Substitutions in a minibinder against an ABC transporter substrate-binding protein

A phenylalanine near the end of a helix marks this site on an ABC transporter substrate-binding protein from Actinomycetes. Leucines, a valine and a methionine lie beside it, with a more polar stretch nearby. The binder is a helical chain of 65 residues. All structures here are modeled, so every effect on binding is a prediction and none is a measurement.

Target sequence: MTGEVSDLFTDLTNLGTIFGVQEEAQKMIDKDKAELEGVENALKDQKKLRVAQIYREGDTLQAIGAGIEYDILKRAGADNVFTPDQKNFSDFFASTLTPEALAAENPEAIVFAAYDADHEQSTRDYLTKTFPDMPAVRENRIISVSTSDMFPGTQGNVKAVKHIASQLYPGAVK

Starting binder: PSEEQKERIKYLKLFLDMKNKFAGDVDLYDEFKDLLYEIKSKGIVSEEFLNENLKKIKERYEAAQ

Folding the sequences together gives this model.
């Protein structure tokens, strides 16, 4: 299990050795690093939005404040409202979140993972019904990513960084 | 790259695609470990062998859903 996007590069190096295609693996690493650096450079002077990262399934709502998903948001230029130094995330990347606690954070944007279109729509419906006065909801800064792209050690991690950054800062990120 | 290298690149990309598409709940580590052992013991493995083992991993993931 990796906790940072850059841990992907260790995984690619190992897989390149296992499959005997180290040069191709290095090309993949170099391309991914260039894409991440491109996002970082595009956002270096950007005032960062306050972002709450959440996960909702059924009647449960969780804050995401550590691990690979936190690192993806950080690299996408988010000022994460849930962070690894908070006690809630000392033992696990996710923590139970009440609607009241989310509202109190009053985020400018929300990022959430979904595993299919119905899950995405259900999450959007929940947020719009529950938090109509929240800036993220009023301004429609509600950004979905696939759960597959948030899984550690995949090329999807870089795709997720670029997607979130482009949605948060559409004028700055291509 | 050689024709052998092109086939190995195809297998790497297939594995990465499956890892991304079936992320989370699949016990890919144990199946991946068995596949690595076979590759190490045999050196170069056939496309048939690799495809058969990746098919088994995919089927087990789908059954666990």
């Amino acid at each position: 299990m990796t906790g940072e996007v850059s841990d992907l590069f260790t995984d690619l190096t190992n897989l390149g050795t296992i499959f005997g295609v180290q040069e191709e693996a290095q090309k993949m690493i170099d391309k991914d690093k260039a894409e991440l650096e491109g996002v970082e450079n595009a956002l270096k002077d950007q005032k960062k939005l306050r972002v709450a990262q959440i996960y909702r399934e059924g009647d449960t709502l969780q804050a995401i404040g550590a691990g690979i998903e936190y690192d993806i948001l950080k690299r996408a230029g988010a000022d994460n409202v849930f962070t690894p130094d908070q006690k809630n995330f000392s033992d696990f990347f996710a923590s139970t979140l009440t609607p009241e606690a989310l509202a109190a954070e009053n985020p400018e944007a929300i990022v959430f993972a979904a595993y299919d279109a119905d899950h995405e729509q259900s999450t959007r419906d929940y947020l719009t019904k529950t938090f109509p006065d929240m800036p993220a909801v009023r301004e429609n800064r509600i950004i979905s990513v696939s759960t597959s792209d948030m899984f550690p050690g995949t090329q999807g991690n870089v795709k997720a960084v670029k997607h979130i950054a482009s949605q948060l800062y559409p004028g700055a990120v291509k | 790259p050689s024709e052998e290298q092109k086939e190995r690149i195809k297998y790497l990309k297939l594995f990465l695609d499956m890892k991304n598409k079936f992320a989370g709940d699949v016990d890919l580590y144990d199946e991946f470990k068995d596949l690595l052992y076979e590759i190490k013991s045999k050196g170069i493995v056939s496309e048939e062998f690799l495809n058969e083992n990746l098919k088994k991993i995919k089927e087990r993931y789908e059954a666990a859903q």

The starting binder, the first working design, lays its first helix across the site. Its Tyr11, Leu12 and Phe15 meet that phenylalanine, target Phe19, while its Asn20 and Ala23 reach target Asp149 and Phe151. Each mutant is made from the working design and compared with it.

L16F comes out behind in the prediction. Binder Leu16 sits in the first helix against target Leu12 and Met28, and with phenylalanine there the complex cannot be modeled reliably. A rigid ring may fit this spot less well than a branched leucine. Leu16 stays.

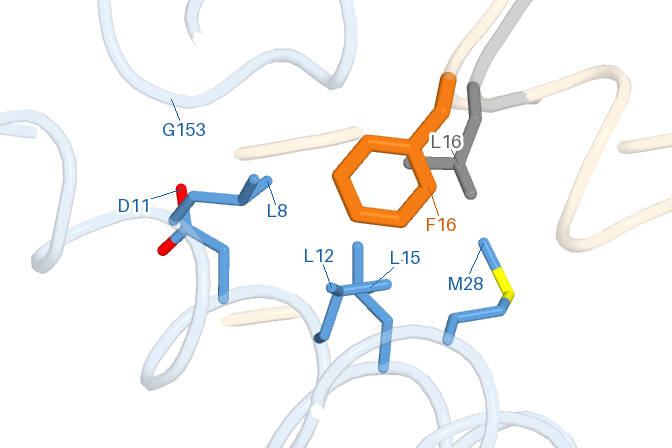
L16F near target Leu12, Leu15 and Met28, with the old side chain gray, the new one orange and target residues blue. Here and below, any dashes link polar atoms that lie close in one sampled model; the text follows the consensus of the predictions, so the two can differ.

I9V/F15E/L16M falls far behind in the prediction and is dropped. In the working design, binder Ile9 rests on target Val21 and Glu24, and binder Phe15 on target Leu15 and Phe19. The mutant has no dependable placement. A charge against that greasy surface is a plausible cost, but all three substitutions alter contact residues and any could contribute.

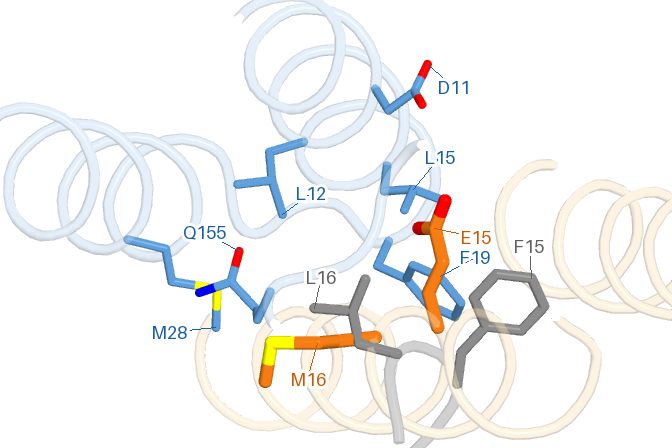
L16M and F15E, overlaid on the earlier design's pose, near target Leu12, Leu15, Phe19 and Met28.

With L12F/N20Q, the mutant comes out ahead in the prediction. Binder Phe12 keeps the leucine's contacts with target Leu15, Phe19, Val21 and Met28 and extends to Glu24 and Ala25, while binder Lys13 leaves Met28. Binder Gln20 retains the hydrogen bond to target Asp149, adds one to the Gly156 backbone, and lies against Ser148 and Thr154. Both larger side chains seem to fill available space, though their shares of the gain cannot be separated here. This becomes the working design.

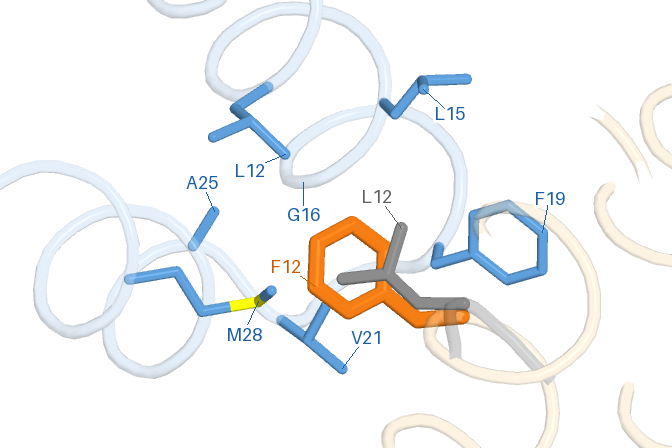
L12F among target Leu15, Phe19, Val21, Ala25 and Met28.

Y37N/E59D comes out level in the prediction. These positions, in the binder's second and third helices, make no lasting contact with the target before or after, which fits the lack of effect. Neither substitution is kept.

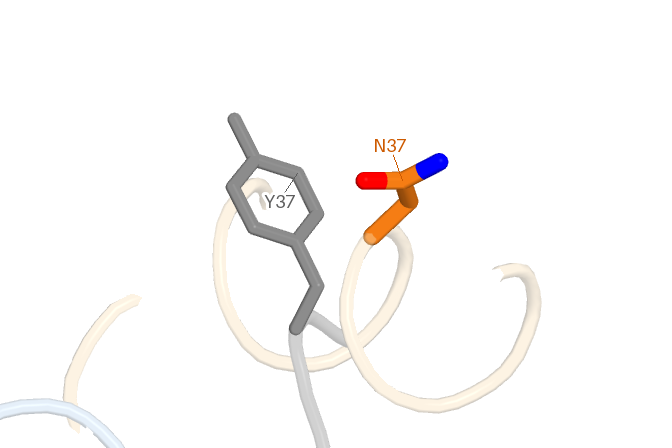
Y37N, with the old binder overlaid on the new pose and no target residue close enough to draw.

For A64S the prediction is about even, and the working design stands. Near the end of the binder's third helix, neither alanine nor serine engages the target, so the added hydroxyl has no partner there.

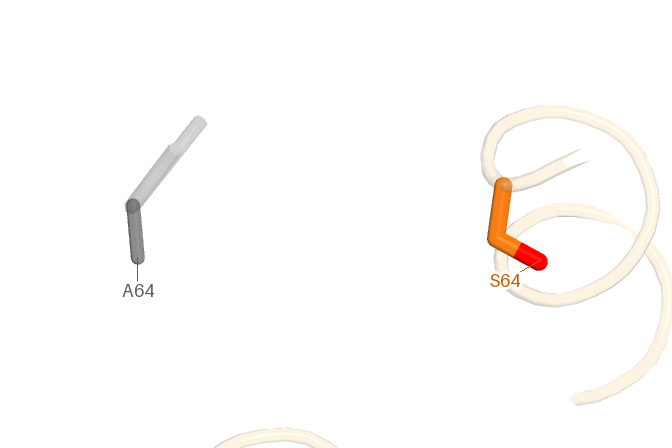
A64S, with the old binder superposed on the new pose and no target residue near enough to show.

F12Q/L16V lands far behind in the prediction and is discarded. A polar amide replaces the binder's ring amid target Leu15, Phe19 and Val21, and a shorter side chain replaces the leucine facing target Leu12 and Met28. No trustworthy complex emerges, probably because the hydrophobic core of the interface is depleted.

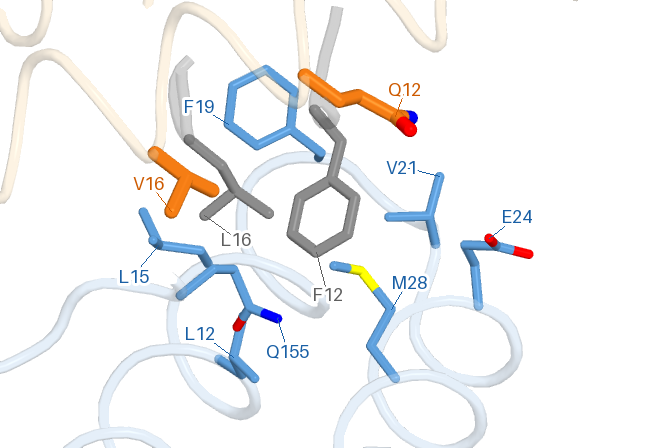
F12Q and L16V, overlaid on the earlier design's pose, near target Leu12, Leu15, Phe19, Val21 and Met28.

Y11N/Q20E/A63K comes out neither ahead nor behind in the prediction. Binder Asn11 still touches target Phe19, and position 63 stays clear of the target. Binder Glu20 gives up the glutamine's hydrogen bonds and sits near the like charge of target Asp149, but forms a salt bridge with target Lys159. These effects may offset each other. The working design is unchanged.

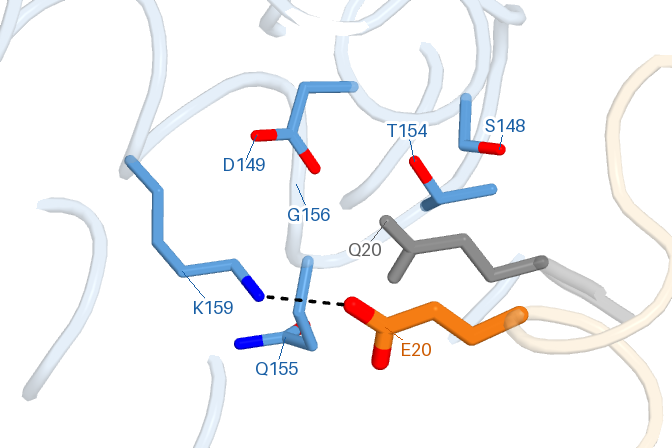
Q20E near target Ser148, Asp149, Thr154, Gly156 and Lys159.

K13E/A23S/L35F moves ahead in the prediction and becomes the working design. The local contacts do not explain why. Binder Glu13 trades a salt bridge with target Glu24 for a like-charge approach, Ser23 meets target Phe151 as alanine did, and Phe35 in the second helix has no stable target contact. Elsewhere, binder Ile39, Ile44 and Val45 now close onto target Phe19. A small rearrangement of the binder may be responsible, but no single substitution can be credited.

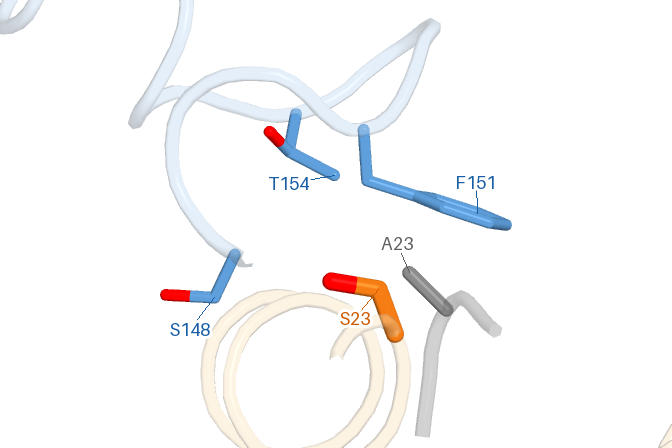
A23S beside target Ser148, Phe151 and Thr154.

The prediction puts I9A/D25S far behind, and it is set aside. Alanine at binder position 9 only grazes target Val21 and Glu24, which isoleucine covers, while loop position 25 is off the interface in both forms. Binder Tyr29, Ile39 and Leu50 pick up contacts, but Ile44 leaves target Phe19, and Phe49 in the third helix loses its hold on target Leu15 and Ile18. The shortened side chain may let the binder settle differently.

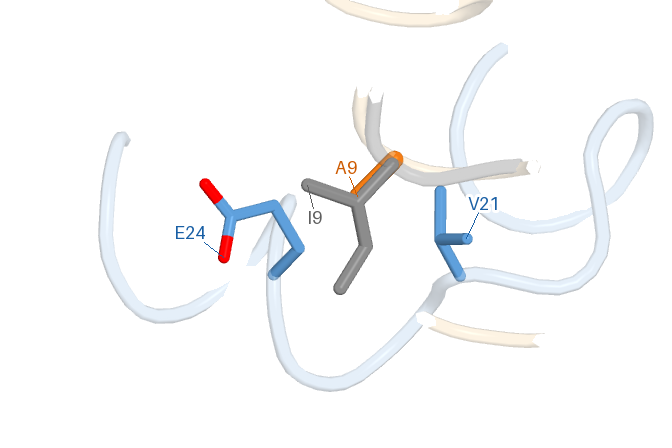
I9A facing target Val21 and Glu24.

F15I/Q20H/F49Y comes out far behind in the prediction. Binder Ile15 still meets target Leu15 and Phe19. Binder His20 keeps the hydrogen bond to target Asp149 but lacks those that glutamine makes in the working design to the Ser148 and Gly156 backbone. Binder Tyr49 loses the phenylalanine's contacts with target Leu15, Ile18 and Phe19, and binder Ile39, Ile44 and Val45 also leave Phe19. Both ends of the interface seem to suffer, and nothing is kept.

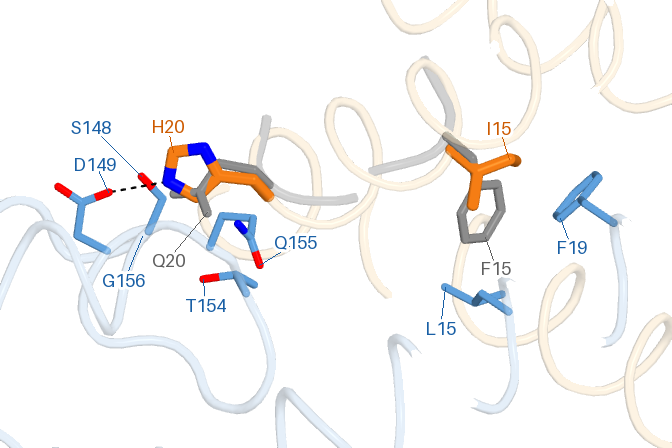
Q20H and F15I with target Leu15, Phe19, Ser148, Asp149 and Gly156.

F15L/Q20T trails far behind in the prediction and is not adopted. Leucine offers less surface than the binder's ring to target Leu15 and Phe19, and threonine is probably too short for the glutamine's hydrogen bonds around target Asp149. The model finds no convincing arrangement, so these explanations remain inferences.

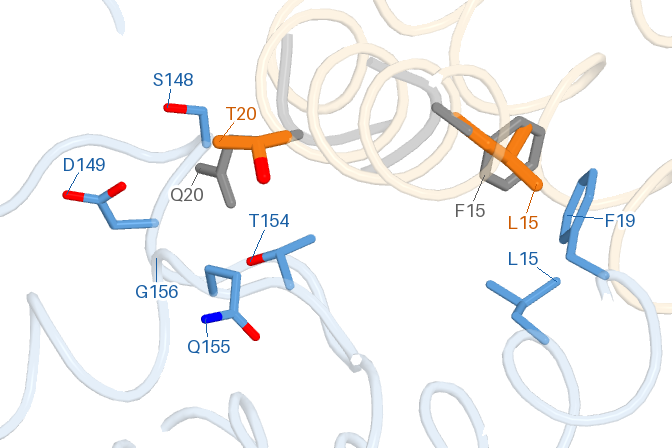
Q20T and F15L with target Leu15, Phe19, Ser148, Asp149 and Thr154.

On its own, F49E comes out far behind in the prediction. Binder Phe49 covers target Leu15, Ile18 and Phe19, whereas glutamate holds no contact. Binder Val45 also loses target Phe19, and binder Arg60 loses target Phe151. A carboxylate is costly to bury against hydrophobic side chains, which likely explains the result. Phe49 is retained.

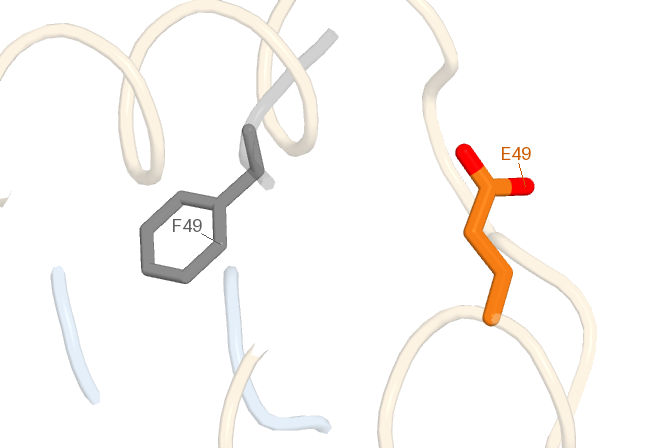
F49E, with the old binder overlaid on the new pose and no target residue within drawing range.

F12V ends up far behind in the prediction. The binder's ring spans target Leu15, Phe19, Val21, Glu24 and Ala25, and with valine the binding mode becomes uncertain. Valine is nonpolar too, so greasiness alone is not enough. The position seems to need the reach of a leucine or a phenylalanine, and Phe12 stays.

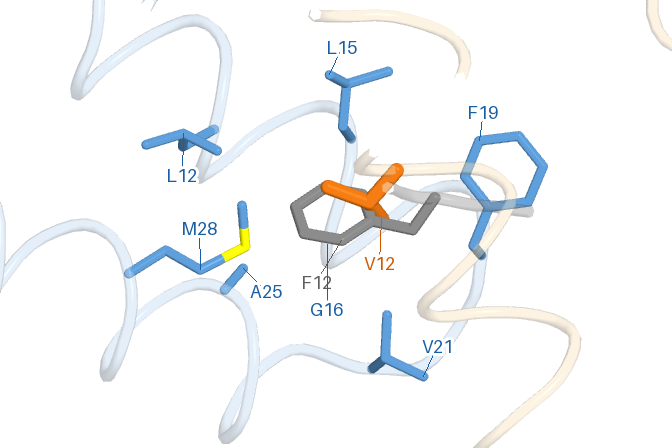
F12V among target Leu15, Phe19, Val21, Ala25 and Met28.

Q20N, a return to the starting residue, is far behind in the prediction. Binder Asn20 touches only target Thr154, without the hydrogen bonds to Asp149 and the backbone of Ser148 and Gly156. The amide is the same but sits one methylene closer to the helix, so length appears to matter. That also fits the level result of the mutant with the equally long glutamate. Gln20 stays.

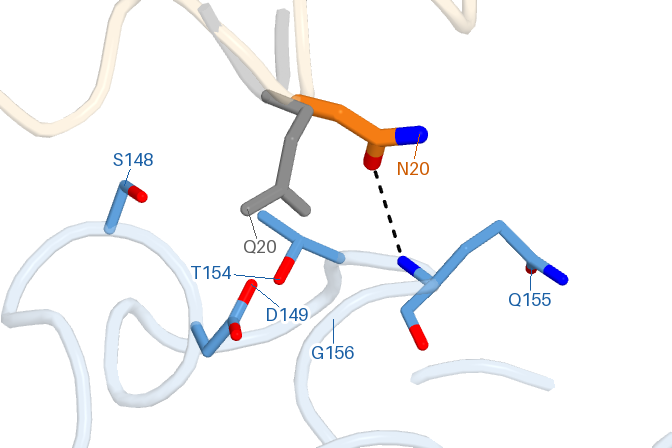
Q20N near target Ser148, Asp149, Thr154 and Gly156.

In the prediction, Y11L/E13K/R60K comes out behind. Binder Leu11 still touches target Phe19 and Lys13 restores the salt bridge to target Glu24, but Lys60 lacks the arginine's contact with target Phe151. Binder Ile39, Ile44 and Val45 leave Phe19, although Leu50 reaches it and Ile39 shifts to target Ile18. The salt bridge apparently does not make up for the other changes, and the mutant is dropped.

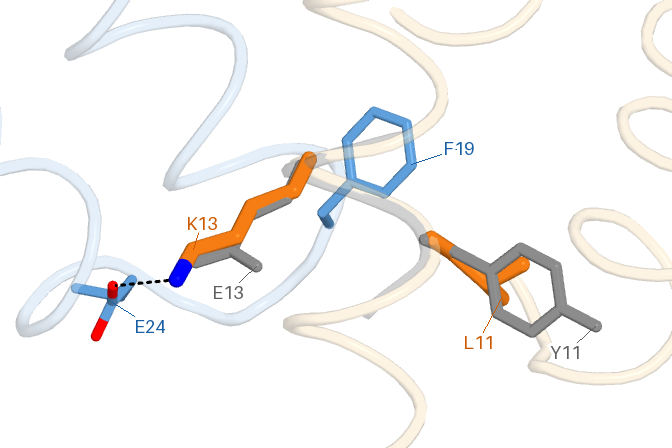
E13K and Y11L with target Phe19 and Glu24.

S23A comes out ahead in the prediction and is carried forward. Both residues sit against target Phe151, and binder Lys19 loses a salt bridge to target Asp11, so the contacts alone do not account for the gain. A methyl group may suit the aromatic ring better than a hydroxyl, and alanine also favors a helix. This suggests that the earlier gain from K13E/A23S/L35F came despite the serine.

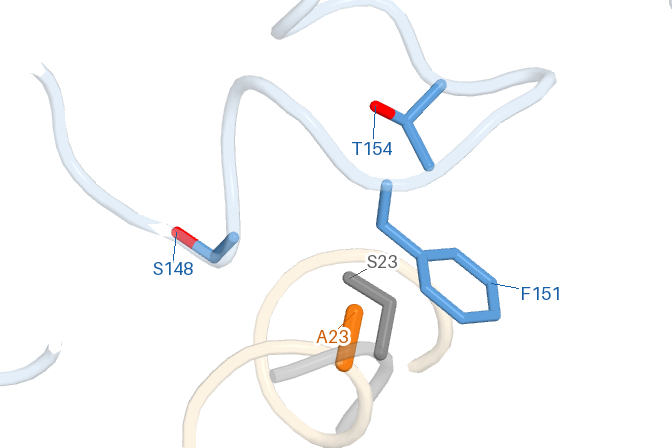
S23A next to target Ser148, Phe151 and Thr154.

F15Y/F49L drops far behind in the prediction. Binder Tyr15 keeps its contacts with target Leu15 and Phe19, but binder Leu49 reaches only target Ile18 and gives up Leu15 and Phe19. The salt bridge from binder Lys19 to target Asp11 returns. Lost coverage at position 49 is a likely cost, though the hydroxyl at position 15 may contribute. Both phenylalanines remain.

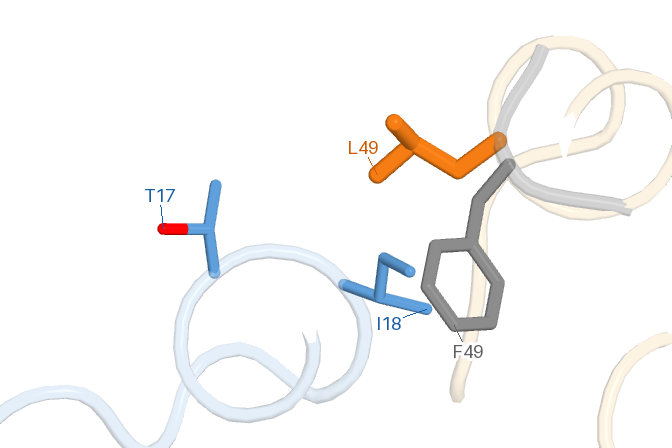
F49L, with the old binder overlaid on the new pose, near target Thr17 and Ile18.

Q5E/Y11L/L54I comes out far behind in the prediction and is not kept. Binder Gln5, early in the first helix, hydrogen bonds to the backbone of target Gly20, and glutamate loses this link, perhaps because it cannot donate a hydrogen bond. Binder Leu11 lies more fully against target Phe19 than the tyrosine does, and position 54 stays away from the target. Binder Leu36 reaches Phe19 and the Lys19 salt bridge reappears, but binder Ile44 and Val45 pull away from the hydrophobic patch. The cause cannot be narrowed to one substitution.

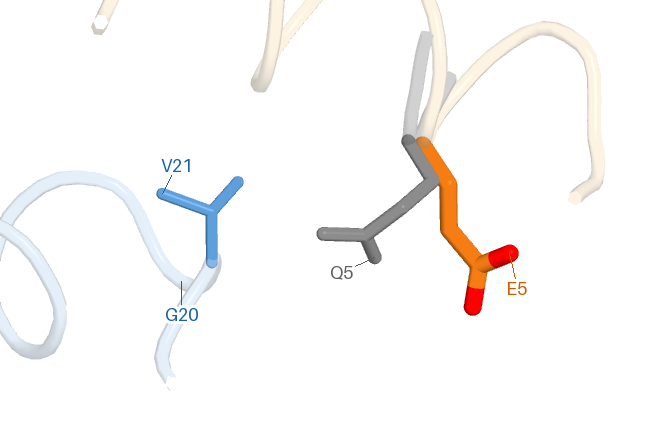
Q5E beside target Gly20 and Val21.

The best design overall is the working design reached with S23A, which differs from the start by L12F/K13E/N20Q/L35F. It comes out far ahead of the starting binder in the prediction, and its interface is modeled with confidence.

Final binder: PSEEQKERIKYFELFLDMKQKFAGDVDLYDEFKDFLYEIKSKGIVSEEFLNENLKKIKERYEAAQ

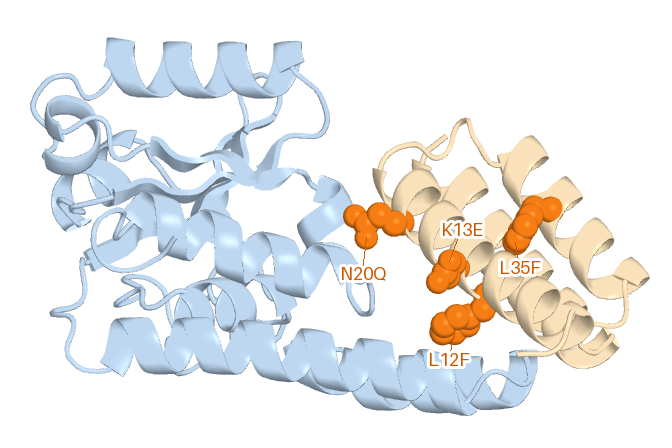
The whole final complex, with the target pale blue, the binder pale orange and side chains that differ from the start as orange spheres.

The predictions favor a binder that surrounds target Phe19 and its hydrophobic neighbors with large nonpolar side chains. Binder Phe12 and Phe49 have the most direct support, with Leu16 preferred to phenylalanine against target Leu12 and Met28. Binder Ile9 and Phe15 look worth keeping, though they change only alongside other residues. Binder Ile39, Ile44 and Val45 complete the cover over Phe19, and Gln5 and Arg8 hydrogen bond to the target backbone beside it.

At the other end, the predictions favor a long polar side chain at binder position 20, with glutamine reaching target Asp149 and the nearby backbone, and alanine over serine at position 23 against target Phe151. They disfavor shrinking positions 12 or 20 and placing charge against the hydrophobic patch. Salt bridges to target Glu24 and Asp11 appear dispensable, and the substitutions confined to positions away from the interface bring no predicted gain.